Reshaping a nanobody against the ParE toxin

The target was the ParE toxin of an archaeal type II toxin-antitoxin system, parDE.

Target sequence: MPDERIRKVVFLDKKVEAAYLKLADATSEEQRLHSQLEEAFKELKKSNERGIKIPSKLWPKEYARLGIDNLWKYDMDNGWRLIYTLSGDKIEVMVIILEWFGHKEYAKRFGYKVG

Starting nanobody: QVQLQESGGGLVQAGGSLRLSCAASGNSISGYPMGWYRQAPGKERELVASITVFGRTNYADSVKGRFTISRDNAKNTVYLQMNSLKPEDTAVYYCAAAEGGELGRILTREEDYDYWGQGTQVTVSS

Every structure and binding effect described here was predicted by computation rather than measured.

Introduced into the starting nanobody, the first baseline, S28M+T52V+L103V produced a large loss in predicted binding. S28 in CDR1 had hydrogen-bonded to target D89, T52 in CDR2 had grazed target L66, and L103 in CDR3 had rested against target L12 and I96, bonding backbone to backbone with L12. The mutant could not be placed reliably, so its contacts offered no explanation.

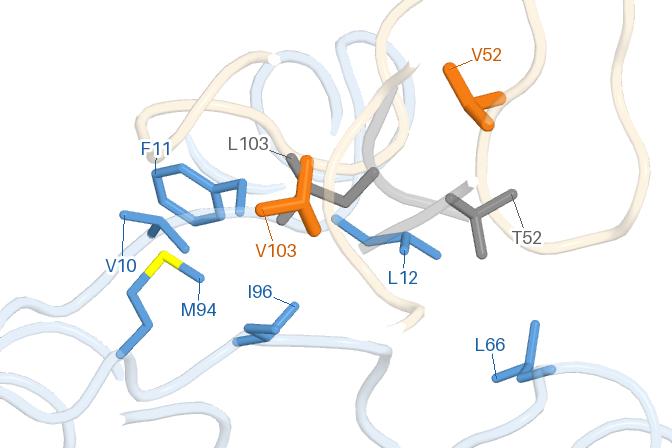
L103V and T52V near target L12, L66 and I96, with old side chains in gray, new ones in orange and target residues in blue. These views use one predicted model apiece and draw its polar contacts as dashes; the text follows the consensus of the predictions, so the two can differ.

As for S28G+S30H+G31Q, the nanobody was predicted to bind better. G28 gave up the hydrogen bond to target D89, but two nearly idle CDR1 positions became engaged. H30 lay against target S87, G88, D89, E92 and M94, hydrogen-bonding to D89 and E92 and, through its backbone, to S87. Q31 met target M94 and hydrogen-bonded to K8 and E92. Longer polar side chains probably reached this partly acidic surface more easily. All three substitutions entered the baseline.

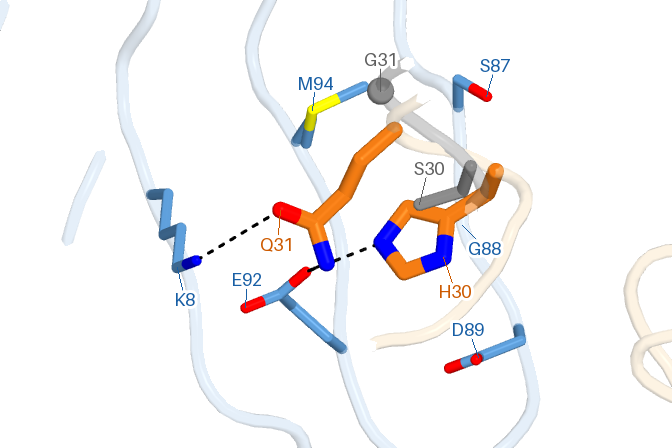
S30H and G31Q with target K8, S87, D89, E92 and M94.

In terms of predicted binding, G28K+V53I+F54Y was a long step backward from the baseline. G28 and V53 had made little contact, whereas F54 in CDR2 had nestled among target L12, L66, G67, I68, T85 and I96. Tyrosine's hydroxyl may have suited that mostly hydrophobic patch poorly, but no dependable complex emerged to show it.

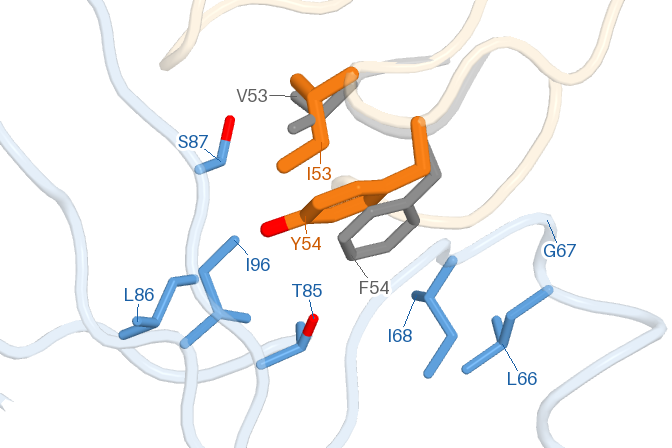
F54Y and V53I, overlaid on the earlier design's pose, near target L66, I68, T85 and I96.

Against the target, the H30F+Q31L+E102P mutant was predicted to perform far worse than the baseline. It removed the side chains that had hydrogen-bonded to target K8, D89 and E92. Proline also replaced E102, a CDR3 residue that had sat against the like-charged target D13. Lost polar contacts or a stiffened loop could have outweighed any relief from repulsion, though the mutant's placement was uncertain.

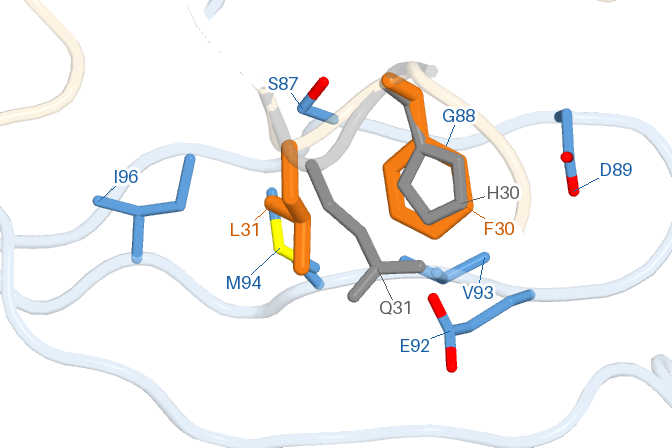
H30F and Q31L, superimposed on the earlier design's pose, beside target D89, E92 and M94.

Added to the baseline, G28A+R56S+G104L caused a steep drop in computed binding. R56 in CDR2 had hydrogen-bonded to the backbone of target R65 and leaned on L66 and G67, a long reach for serine. Both replaced glycines had made little contact but may have helped their loops bend. Without a trustworthy structure, the cause remained open.

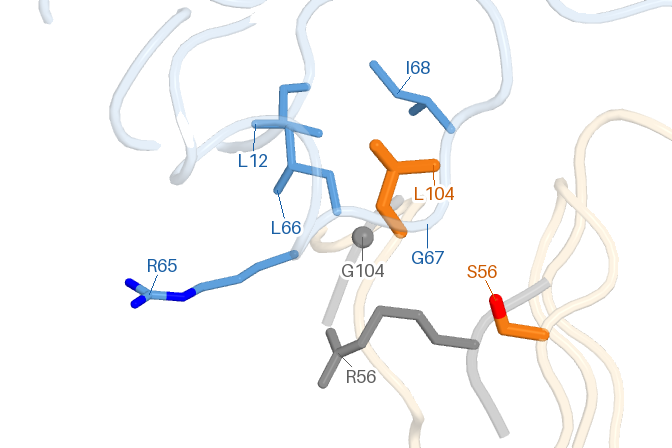
R56S and G104L with target L12, R65, L66 and G67.

With G101D alone, the nanobody ended up binding worse in the prediction. This CDR3 glycine had formed a backbone-to-backbone hydrogen bond with target K14. Aspartate instead lay against that lysine and formed a salt bridge. Pairing opposite charges apparently did not repay the lost backbone bond, perhaps because water competes well for charged groups.

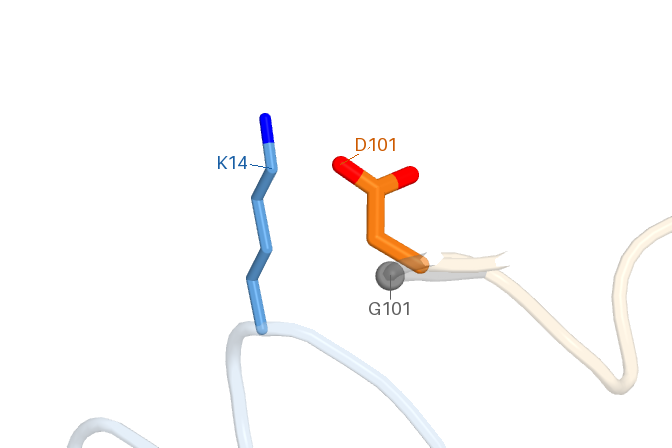
G101D beside target K14.

For modelled binding, Q31R+F54L+R56F was a major setback relative to the baseline. R31 traded glutamine's hydrogen bonds for a salt bridge with target E92, while bringing positive charge close to target K8. L54 no longer reached target G67 or T85, and F56 only skimmed the stretch that arginine had held. The bond between G101 and target K14 disappeared too, leaving several plausible causes.

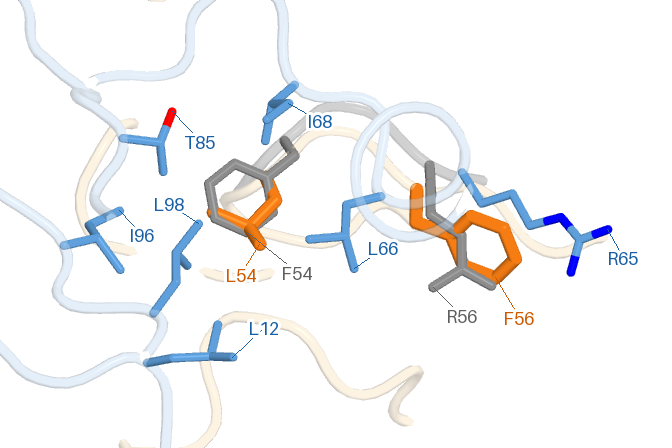
F54L and R56F among target L12, R65, L66, I68 and T85.

Against ParE, the G28H mutant was predicted to outperform the baseline. Where glycine had hardly met target D89, histidine hydrogen-bonded to it and settled against target I91 and E92. H30 lost its hydrogen bond to target D89, and Q31 its bond to target K8, but a ring able both to bond and to pack seemed worth the trade. G28H was carried forward.

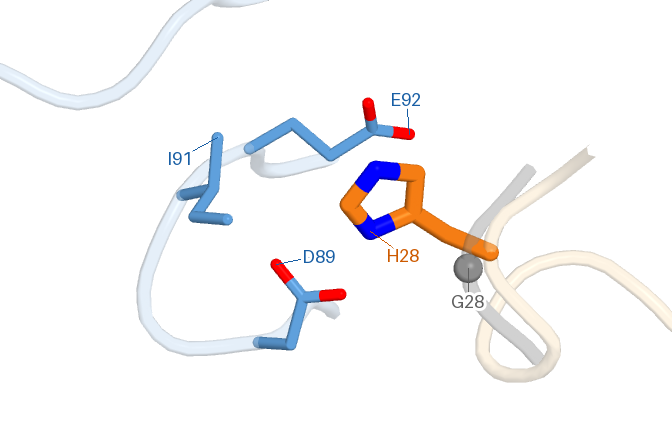
G28H with target D89, I91 and E92.

Placed in this new baseline, F54V produced a large loss in predicted binding. Valine kept contact with target L12, L66, I68 and I96 but lost G67 and T85. New backbone hydrogen bonds appeared, including one from V54 to target I68, while R56 lost its bond to target R65 and G101 its bond to target K14. The smaller side chain probably underfilled the patch and let the interface shift.

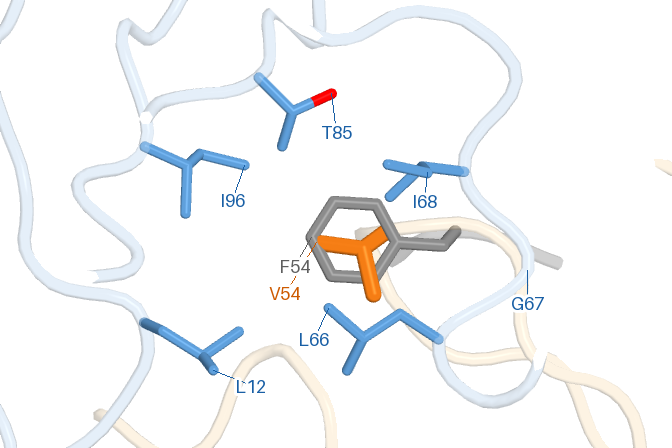
F54V among target L12, L66, G67, I68, T85 and I96.

As for H28K, the nanobody was expected to bind less well. Lysine formed a salt bridge with target D89 and still touched E92, but lost target I91, and the nanobody's H30 no longer rested on D89. The histidine ring's fit seemed to matter more than a full positive charge, even beside acidic residues.

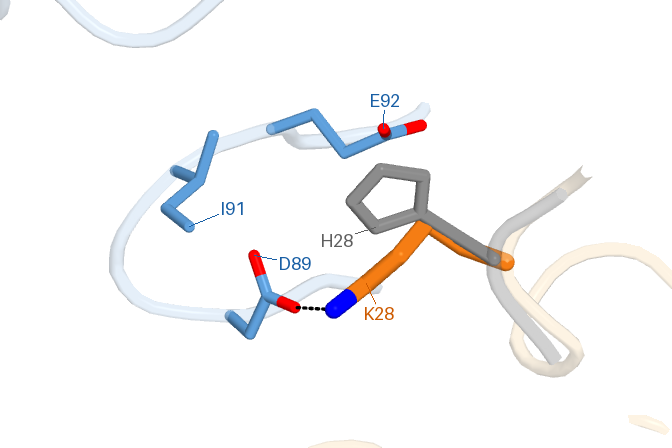
H28K next to target D89, I91 and E92.

In computed binding, F54W was a big step down from the baseline. Tryptophan touched the same target residues as phenylalanine, and the only loss elsewhere was the packing of E102 against target D13. Those contacts did not explain so large a drop, although the bulkier ring may have fitted less comfortably.

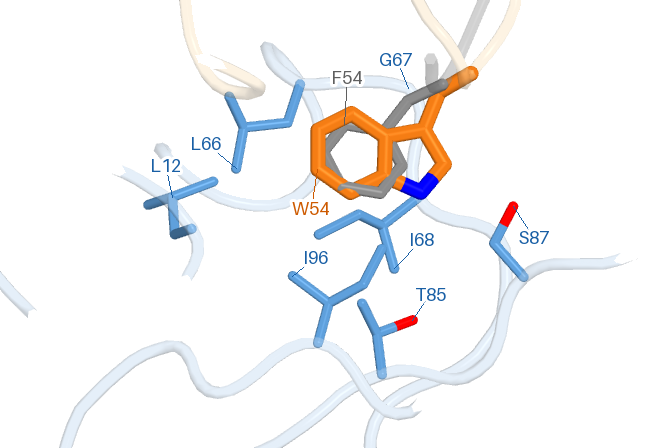
F54W surrounded by target L12, L66, I68, T85 and I96.

The G101M+E102Y+G104P mutant fared far worse against the target than the baseline, according to the prediction. These substitutions flanked L103, in the CDR3 stretch whose backbone had bonded to target K14 and L12. Replacing flexible glycines, one with proline, may have disrupted that geometry, but no credible binding arrangement was found.

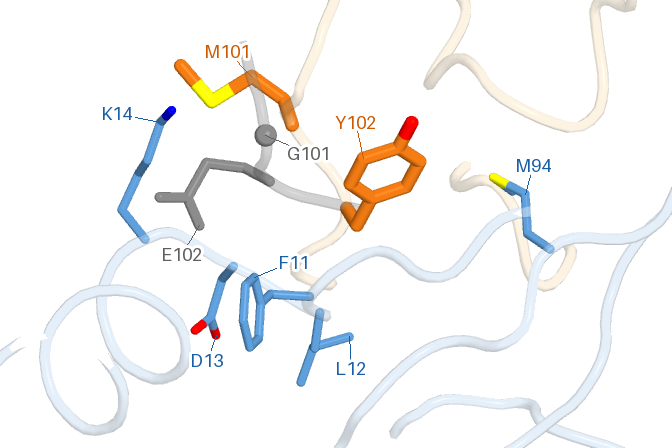
E102Y and G101M, laid over the earlier design's pose, near target L12, D13 and K14.

Brought into the baseline, Q31V+R56T+L103W sharply reduced predicted binding. V31 touched target M94, as glutamine had. T56 hydrogen-bonded to the backbone of target L66 instead of R65 and lost arginine's packing. W103 kept leucine's contacts and added target V10, M94 and a hydrogen bond to the F11 backbone. Either the losses at position 56 or strain from accommodating tryptophan could have outweighed those additions.

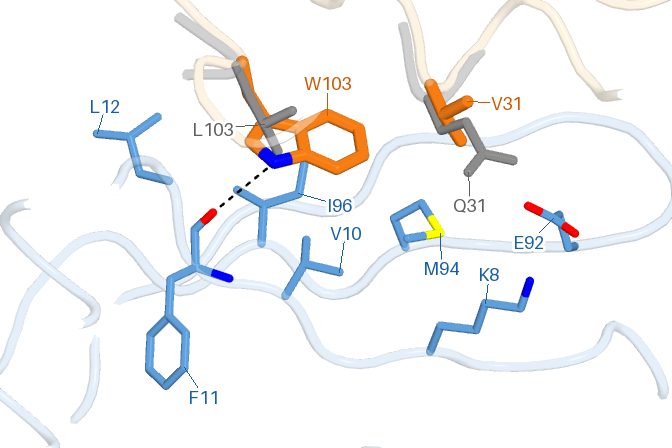
L103W and Q31V with target V10, F11, L12, M94 and I96.

With H30S+V53I+E102N, modelled binding ended up much weaker. S30 retained only target G88, losing histidine's contacts with D89, E92 and M94. I53 stayed as peripheral as valine, and N102 removed the like-charge pairing with target D13 but also the packing there. Losing the histidine was a plausible cause, though it was not tested alone.

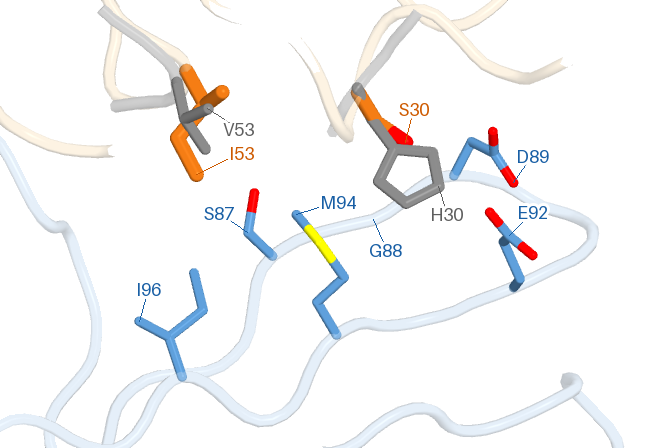
H30S and V53I near target G88, D89, E92 and M94.

In terms of expected binding, G101H+L103F+G104E fell far behind the baseline. F103 spread beyond leucine's contacts onto target V10, F11 and M94. However, H101 lost the backbone bond to target K14, and E104, while gaining packing against target L12 and L66, put negative charge near D13. Either change, or the larger residue at position 103, could have hurt.

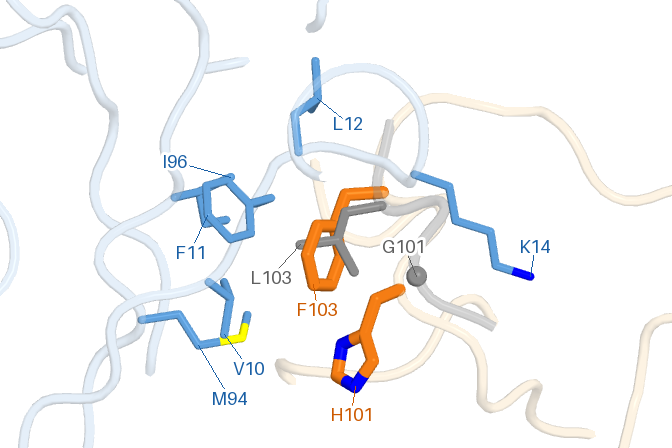
L103F and G101H beside target V10, F11, L12 and K14.

Against the target, the T52S+G100R+L103R mutant was computed to do far worse than the baseline. S52 lost a faint contact with target L66, and R100 brought positive charge near target K14. R103 kept leucine's contacts and added target V10 and a bond to the F11 backbone, while Q31 came away from target M94. Repulsion and a charge placed among hydrophobic residues may both have contributed.

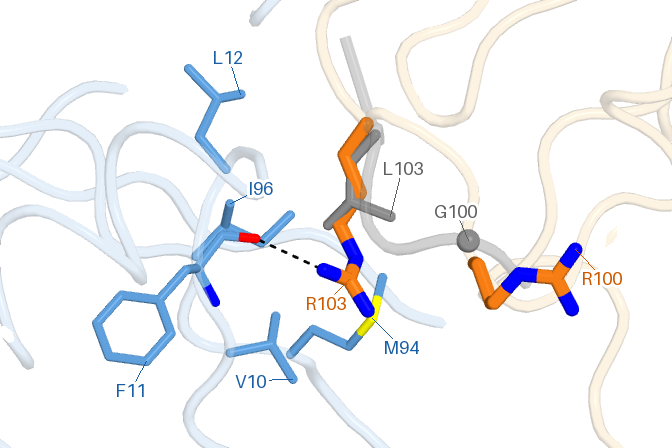
L103R and G100R with target V10, F11, L12 and I96.

The best design overall was S28H+S30H+G31Q, reached through S28G+S30H+G31Q and then G28H. It was predicted to bind far better than the starting nanobody, with a confidently modelled interface.

Final sequence: QVQLQESGGGLVQAGGSLRLSCAASGNHIHQYPMGWYRQAPGKERELVASITVFGRTNYADSVKGRFTISRDNAKNTVYLQMNSLKPEDTAVYYCAAAEGGELGRILTREEDYDYWGQGTQVTVSS

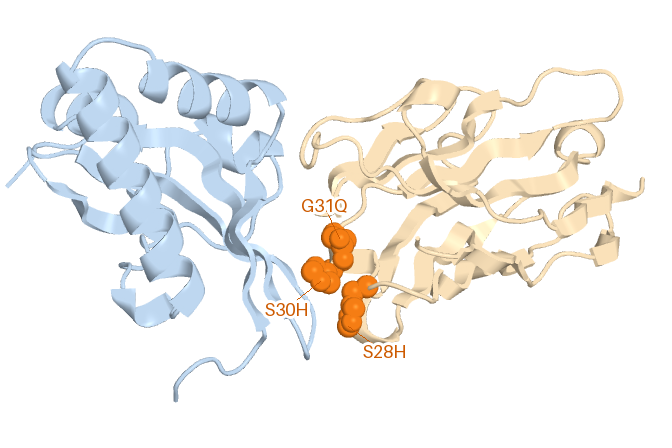
The final complex, with the target in pale blue, the nanobody in pale orange and the side chains changed by S28H+S30H+G31Q as orange spheres.

The predictions favored polar side chains with packing surface in CDR1: histidines at 28 and 30 against target D89 and E92, accompanied by glutamine at 31 against M94. In CDR2 they favored phenylalanine at 54 on the hydrophobic patch around target L66, I68 and I96, with arginine at 56 reaching the R65 backbone. In CDR3 they favored glycine at 101 and leucine at 103, bonded to the backbones of target K14 and L12. The evidence was firmest at positions 28, 54 and 101, which were changed singly.

They disfavored valine or tryptophan at 54, and salt bridges gained at the expense of ring packing or a backbone bond. Less directly, the combined substitutions argued against shortening R56, enlarging L103, or adding like charges near target K8, D13 and K14.